# Designing a nanobody against a bacterial anti-sigma factor antagonist

The target is a bacterial anti-sigma factor antagonist, possibly one domain of it.

Target sequence: MKITIENGKETVINLSGQLDTLTSIDLEKEITPILQGEAQTVVLNGAELTYISSAGLRLLLTLQKGMKSKGGSFRLKNIQNEIMEILNITGFSHILTIE

Starting nanobody, numbered sequentially rather than by an antibody scheme: QVQLQESGGGLVQPGGSLRLSCAASGFTSNDLGMSWVRQAPGEGREWVSRIDIIIDTTYYADSVKGRFTIARDNVKNTLYLLMDSLKSDDTAVYYCARLVLLPGSNKYRYYWGQGTQVTVSS

Computed backbone of the complex, before any changes:
């Protein structure tokens, strides 16, 4: 439910709570200017991310493709085990950098 | 309720072709992937092919690579398996499977069809 963005050498997106269909709308609004702007390295911190919907998964793909298309990079860190399992079975672990 | 109905099986000679269809009903917005799995007489189930729906990537078992093609029609909610250059050891019941993310949880479930028989015999 909470989204915090830290701008610096890397842009860090901190997610806390549940990334469901409704909160994915909020996340989409936050990532659009990041993808259109000057950021070249984006890190999504999932330490407090407890749930991801199919809409949330599609936003991860949007971030990956958008950052790649402008020559930048996107990676995830601190992903909880239950969410990591979803990333594995959906094929995202093949295309994402996850720390 | 998620339901799957396979069709398109039959008897074909070696070197022949078939197209299997799997019609899916129910809500599809939470689909994460779809697969074909086969079971030959007296054998366990063998994975054949998968499509990851969100990243739109297809995968094939080595035994069918280059001969089979998996495809999905999002409008009709139908999964296909185009099978070419069929061999006798492709004889099996072919099952369609859906991987669905359960709403409100980090849990997922496979839903299976009833199967369609493919027999490759001279």
């Amino acid at each position: 439910m909470k989204i915090t963005i830290e701008n610096g050498k890397e842009t860090v997106i901190n997610l806390s709570g549940q990334l469901d269909t409704l909160t994915s709308i909020d996340l989409e609004k936050e990532i659009t200017p990041i993808l259109q702007g000057e950021a070249q390295t984006v890190v999504l911190n999932g330490a407090e991310l407890t749930y991801i919907s199919s809409a949330g998964l599609r936003l991860l793909l949007t971030l990956q493709k958008g950052m790649k298309s402008k020559g930048g990079s996107f990676r995830l860190k601190n992903i909880q085990n239950e969410i990591m399992e979803i990333l594995n079975i959906t094929g995202f672990s093949h295309i994402l950098t996850i720390e | 309720q998620v339901q799957l109905q396979e069709s398109g099986g039959g008897l074909v000679q070696p070197g022949g072709s078939l197209r299997l269809s799997c019609a899916a009903s129910g809500f599809t917005s939470n689909d994460l992937g779809m697969s074909w799995v086969r079971q030959a007489p007296g054998e366990g189930r063998e994975w054949v092919s998968r499509i990851d729906i969100i990243i739109d990537t297809t995968y094939y078992a080595d035994s069918v690579k280059g001969r089979f093609t998996i495809a999905r029609d999002n409008v009709k909610n139908t999964l296909y398996l185009l099978m070419d250059s069929l061999k006798s050891d492709d004889t099996a019941v072919y099952y369609c499977a859906r991987l669905v993310l359960l709403p409100g949880s980090n849990k997922y479930r496979y839903y299976w069809g009833q199967g369609t028989q493919v027999t490759v015999s001279s």

All structures here are predicted, and every verdict on binding comes from a computed interface score rather than a measurement.

## Round 1: I55→P

The starting nanobody is our baseline until a variant outscores it. Its I55, in CDR2, rests against target G91, F92 and I95. With proline, computed binding goes down sharply, and no reliable complex emerges. Proline probably covers less of this hydrophobic patch and may distort the loop.

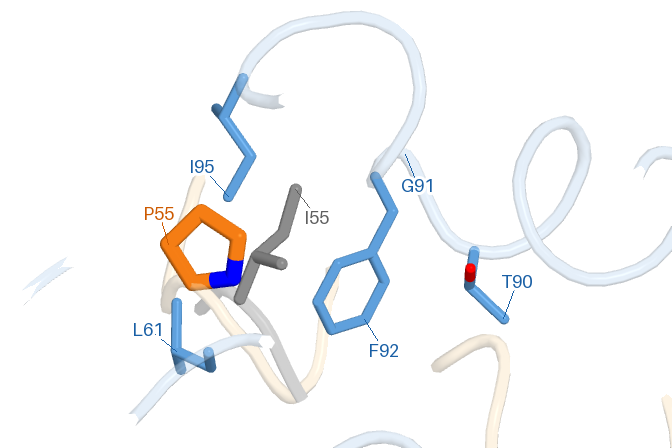
I55→P overlaid on the earlier pose, with the old side chain gray, the new one orange and target residues, including G91, F92 and I95, blue. In every panel, a dashed line is a polar contact in that particular model; a bond that most other predictions lack is treated as absent in the text.

## Round 2: N30→Y + Y59→A + S105→G

These binder residues only graze the target: N30 (CDR1) at S54, Y59 (CDR2) at G91 and H94, and S105 (CDR3) at Y51. The combination is far inferior by the score, and its placement is uncertain. Such light contacts do not explain the drop, and no single replacement can be blamed.

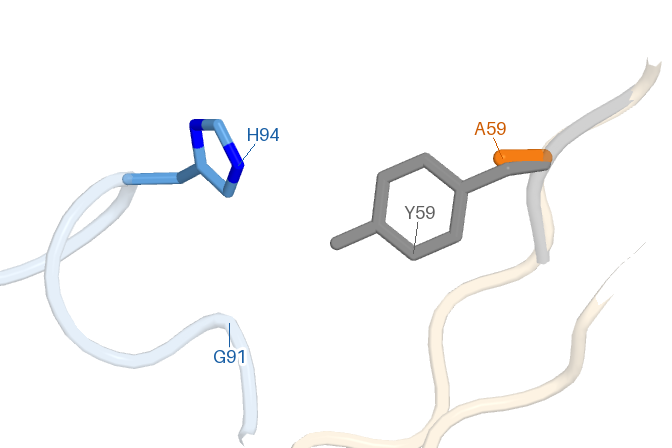
Y59→A overlaid on the earlier pose, beside target G91 and H94.

## Round 3: L32→Y

The binder's L32, in CDR1, leans on target T90. The predicted effect of tyrosine is strongly negative. No dependable binding geometry is found, perhaps because the ring is too large for the space.

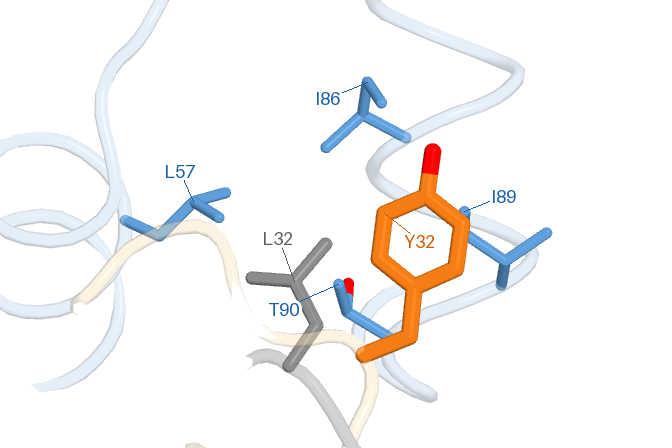
L32→Y overlaid on the earlier pose, near target L57, I89 and T90.

## Round 4: I55→L

Leucine replaces its isomer where binder I55 meets target G91, F92 and I95. The variant is predicted to bind much worse and cannot be placed reliably. Since size and hydrophobicity hardly change, the patch seems sensitive to where the side chain branches.

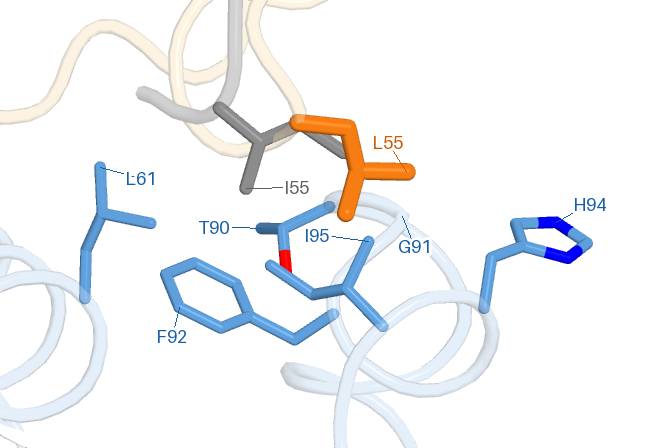
I55→L overlaid on the earlier pose, near target G91, F92 and I95.

## Round 5: S105→K

In the binder's CDR3, S105 brushes target Y51. With lysine, computed binding goes up, and this variant becomes the baseline.

K105 still only brushes Y51. Next door, binder N106 gains a hydrogen bond to the backbone of target I52 and loses one to E82, while binder I54 loses its packing against target S54. The benefit may therefore be indirect, through how the loop settles.

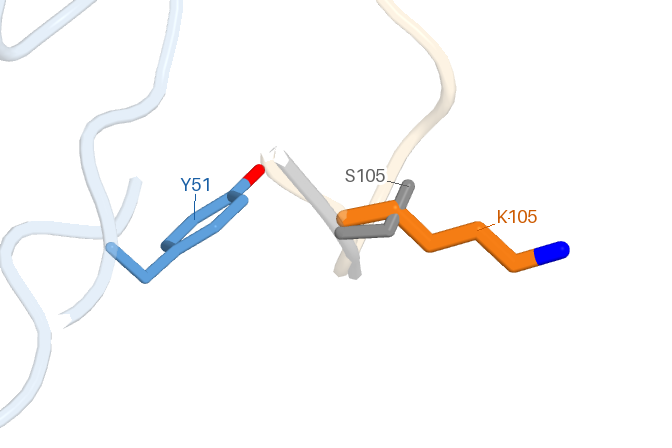
S105→K beside target Y51.

## Round 6: L102→F

Binder L102, also in CDR3, makes only glancing contact with target Y51. Phenylalanine is far inferior by the score and yields no trustworthy complex. The contacts do not explain this, though the ring might disturb the loop's own fold.

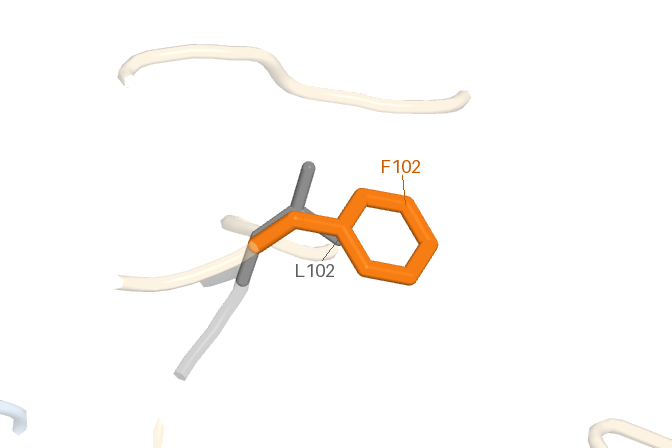
L102→F overlaid on the earlier pose, with no target residue close enough to draw.

## Round 7: N30→D + T57→R + R109→K

In the current baseline, N30 hydrogen-bonds to target S54, while binder T57 (CDR2) and R109 (CDR3) have no lasting target contact. The predicted effect is positive, and all three replacements join the baseline.

D30 keeps the hydrogen bond, R57 reaches target H94, and K109 stays out of the interface. The added packing is a plausible cause, but the three effects cannot be separated.

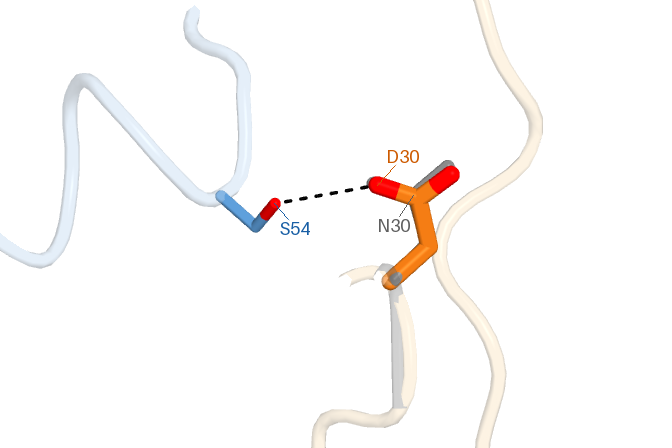
N30→D beside target S54.

## Round 8: N106→Y

From CDR3, binder N106 hydrogen-bonds to the target backbone at T50 and I52 and lies against Y51 and E82. The tyrosine variant is predicted to bind worse. Y106 holds no consistent contact, and binder Y108 loses its packing with target I86. A small amide, able to donate and accept hydrogen bonds, probably suits this exposed backbone better than a bulky ring.

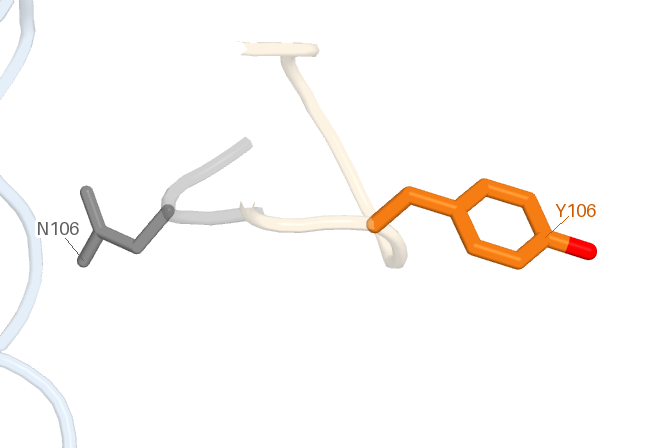
N106→Y with the old binder overlaid on the new pose and no target residue close enough to draw.

## Round 9: K105→R

Binder K105 skims target Y51, and arginine preserves its charge. Computed binding is essentially unchanged, so the baseline keeps lysine. R105 makes the same faint contact, suggesting that either long, positive side chain serves here.

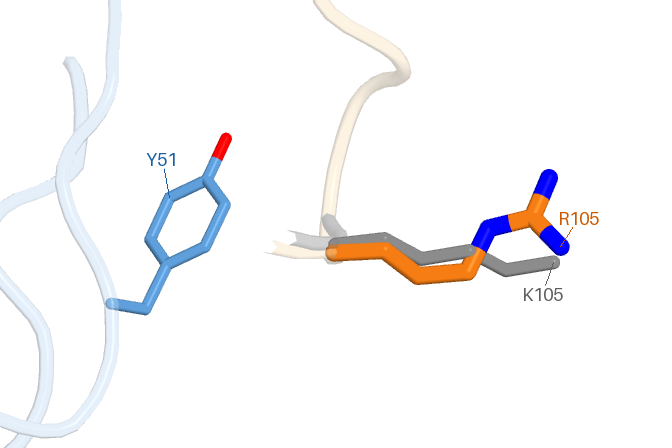
K105→R beside target Y51.

## Round 10: I55→T + R57→T + K105→V

Binder I55 covers target G91, F92 and I95, binder R57 meets target H94, and binder K105 grazes target Y51. Computed binding goes down steeply, leaving no credible arrangement of the two proteins. A smaller, polar residue at the sensitive position 55 is a likely contributor, although the other replacements also remove two positive charges.

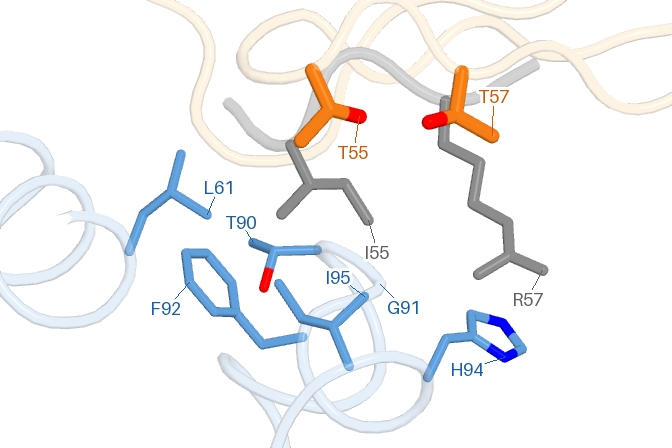
I55→T and R57→T overlaid on the earlier pose, near target F92, H94 and I95.

## Round 11: L32→F + D52→N + N106→P

Binder L32 and D52 (CDR2) both press against target T90, while N106 bonds to the target backbone at T50 and I52. The predicted effect is strongly negative.

F32 still meets T90 and N52 hydrogen-bonds to its backbone, but P106 has no stable contact. Binder L101, P103 and K107 gain packing with target I86, Y51 and E82, respectively, while binder I54, I55 and Y59 lose it with target L57, G91 and H94. The new contacts apparently cannot make up for the losses at N106 and in CDR2.

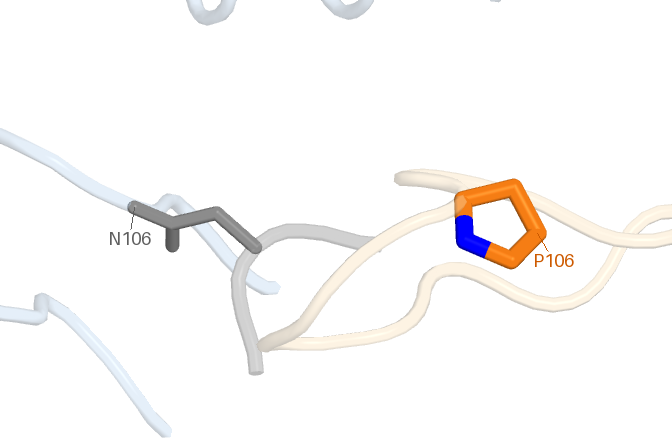
N106→P with the old binder overlaid on the new pose and no target residue close enough to draw.

## Round 12: I55→N

An amide replaces the binder's hydrocarbon side chain against target G91, F92 and I95. By the score, this variant is far inferior, and its position on the target is unresolved. Burying a polar group in this patch probably costs hydrogen bonds to water with little in return.

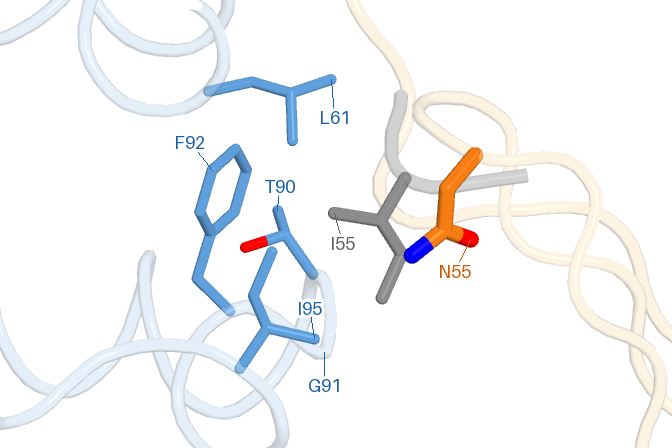
I55→N overlaid on the earlier pose, near target G91, F92 and I95.

## Round 13: D30→N + L32→H + Y108→I

Binder D30 bonds to target S54, and L32 touches target T90. In CDR3, Y108 hydrogen-bonds to target E85 and lies across E85, I86 and I89. The variant is predicted to bind much worse, with no reliable complex to inspect. Losing tyrosine's ring and hydroxyl could matter, as could a polar ring at 32, but neither is isolated.

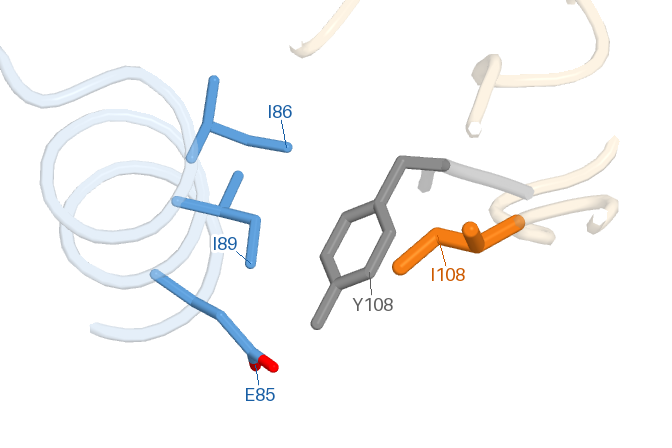
Y108→I overlaid on the earlier pose, near target E85, I86 and I89.

## Round 14: L101→Y

In the binder's CDR3, L101 sits against target S53. Tyrosine sends computed binding far down, and the binder finds no convincing placement. The longer, rigid side chain may crowd the target around S53 and S54.

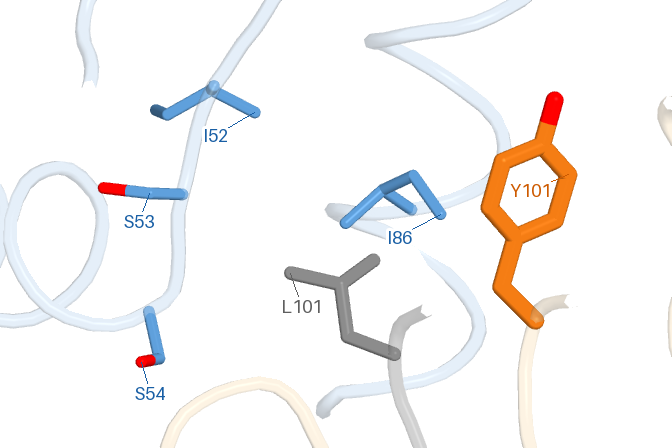
L101→Y overlaid on the earlier pose, near target S53, S54 and I86.

## Round 15: L32→Y + D52→N + N106→R

Binder L32 and D52 contact target T90, and N106 holds the target backbone at T50 and I52. This combination is far inferior by the score and gives no dependable geometry. L32→Y alone has a similar effect in round 3, so it may suffice, and we learn little about the other two replacements.

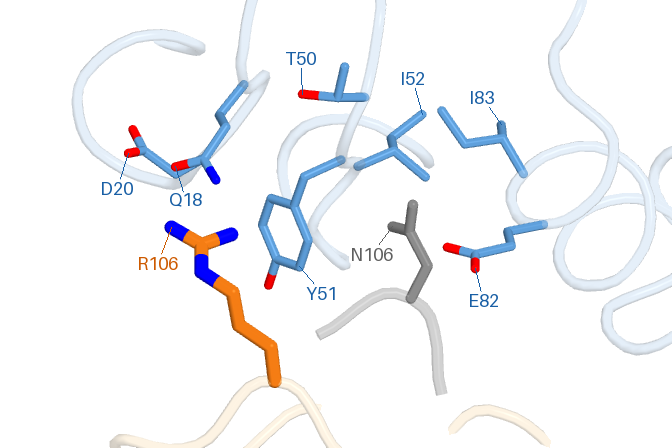
N106→R overlaid on the earlier pose, near target T50, Y51, I52 and E82.

## Round 16: I54→T

The binder's I54, in CDR2, nestles against target L57, R58 and F92. With threonine, the predicted effect is large and negative, and the complex becomes uncertain. Threonine keeps the branching near the backbone but is smaller and polar, so this site probably needs hydrophobic bulk.

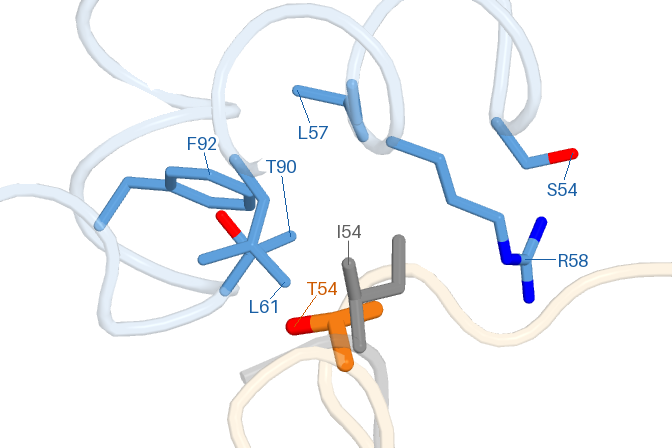
I54→T overlaid on the earlier pose, near target L57, R58 and F92.

## Round 17: D52→A + G104→F + N106→Y

Binder D52 touches target T90. In CDR3, G104 makes a backbone hydrogen bond with target Y51, and N106 bonds to target T50 and I52. The variant is predicted to bind worse.

A52 scarcely reaches T90, and F104 has no persistent contact. Y106 now hydrogen-bonds to target Q18 and rests against Q18 and Y51, which seemingly does not repay the lost backbone bonds and packing.

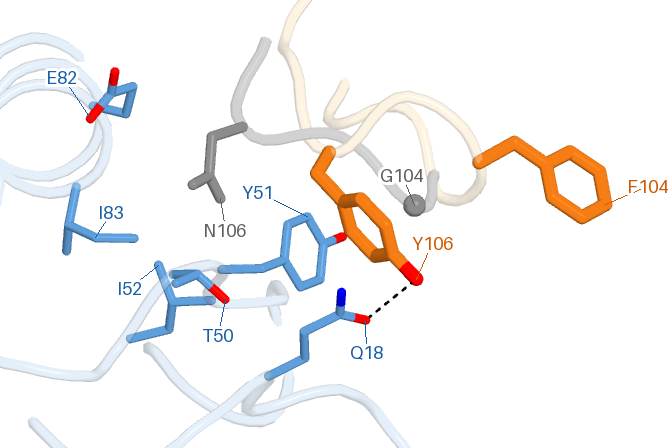
N106→Y and G104→F near target Q18, T50, Y51 and I52.

## Round 18: Y108→K

Binder Y108 hydrogen-bonds to target E85 and covers E85, I86 and I89. With lysine, computed binding goes down.

K108 forms a salt bridge with E85 but retains packing only with I89. Binder N106 loses packing with target E82, while binder D30 and I54 gain it with target S54. The ring's broad surface appears to be worth more here than a charge pair.

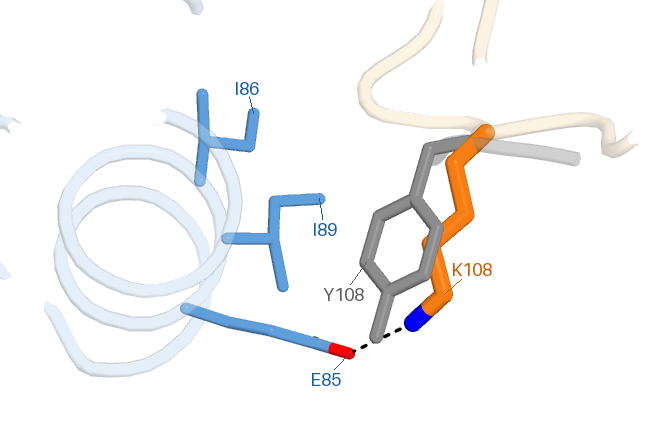
Y108→K near target E85, I86 and I89.

## Round 19: L32→I

Binder L32, against target T90, becomes isoleucine, which branches closer to the backbone. The variant is superior by the score and becomes the baseline.

I32 touches both I89 and T90, and target I86 now meets binder L101 instead of Y108. Every variant with a ring at 32 scores far lower, so a compact aliphatic shape probably fits this space best.

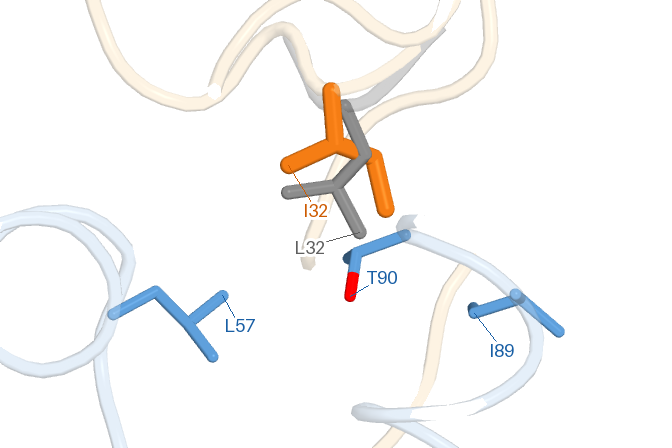
L32→I near target L57, I89 and T90.

## The design with N30→D + L32→I + T57→R + S105→K + R109→K

The best design overall carries the replacements from rounds 5, 7 and 19. It is predicted to bind far better than the starting nanobody, and its interface is modelled with confidence.

Final sequence: QVQLQESGGGLVQPGGSLRLSCAASGFTSDDIGMSWVRQAPGEGREWVSRIDIIIDRTYYADSVKGRFTIARDNVKNTLYLLMDSLKSDDTAVYYCARLVLLPGKNKYKYYWGQGTQVTVSS

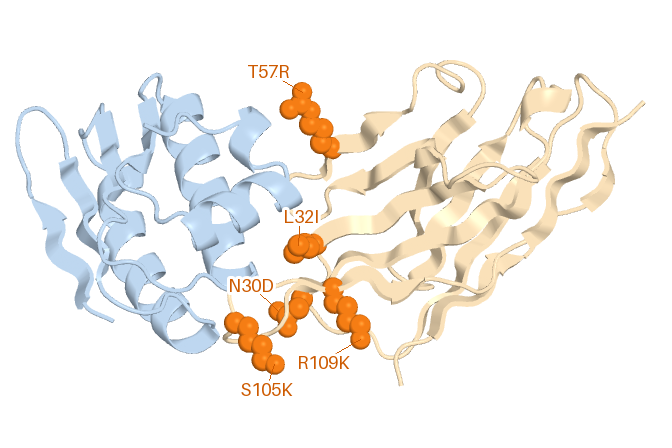
The whole final complex, with the target pale blue, the binder pale orange and side chains that differ from the start as orange spheres.

## What this target wants from a binder

The predictions favor closely fitted aliphatic side chains on the target's helical face. Binder I54 and I55 cover the patch around target L57, F92 and I95, while binder I32, L99 and L101 together meet target I86, I89 and T90. Shape matters, since isoleucine outscores leucine at both 32 and 55.

Around this core, they favor keeping the hydrogen bonds. Binder G104 and the small amide of N106 engage target T50 to I52, and binder S29 and D30 bond to target S54. Binder Y108 supplies a hydrogen bond to target E85 and an aromatic surface over I89. Lysine or arginine suits binder position 105. D30, R57 and K109 are supported only as a group, and in the final model target H94 is contacted by binder Y59 rather than R57.

The predictions argue against rings at binder positions 32, 101, 102 and 106, polar residues at 54 and 55, proline at 55, and trading Y108 for a salt bridge.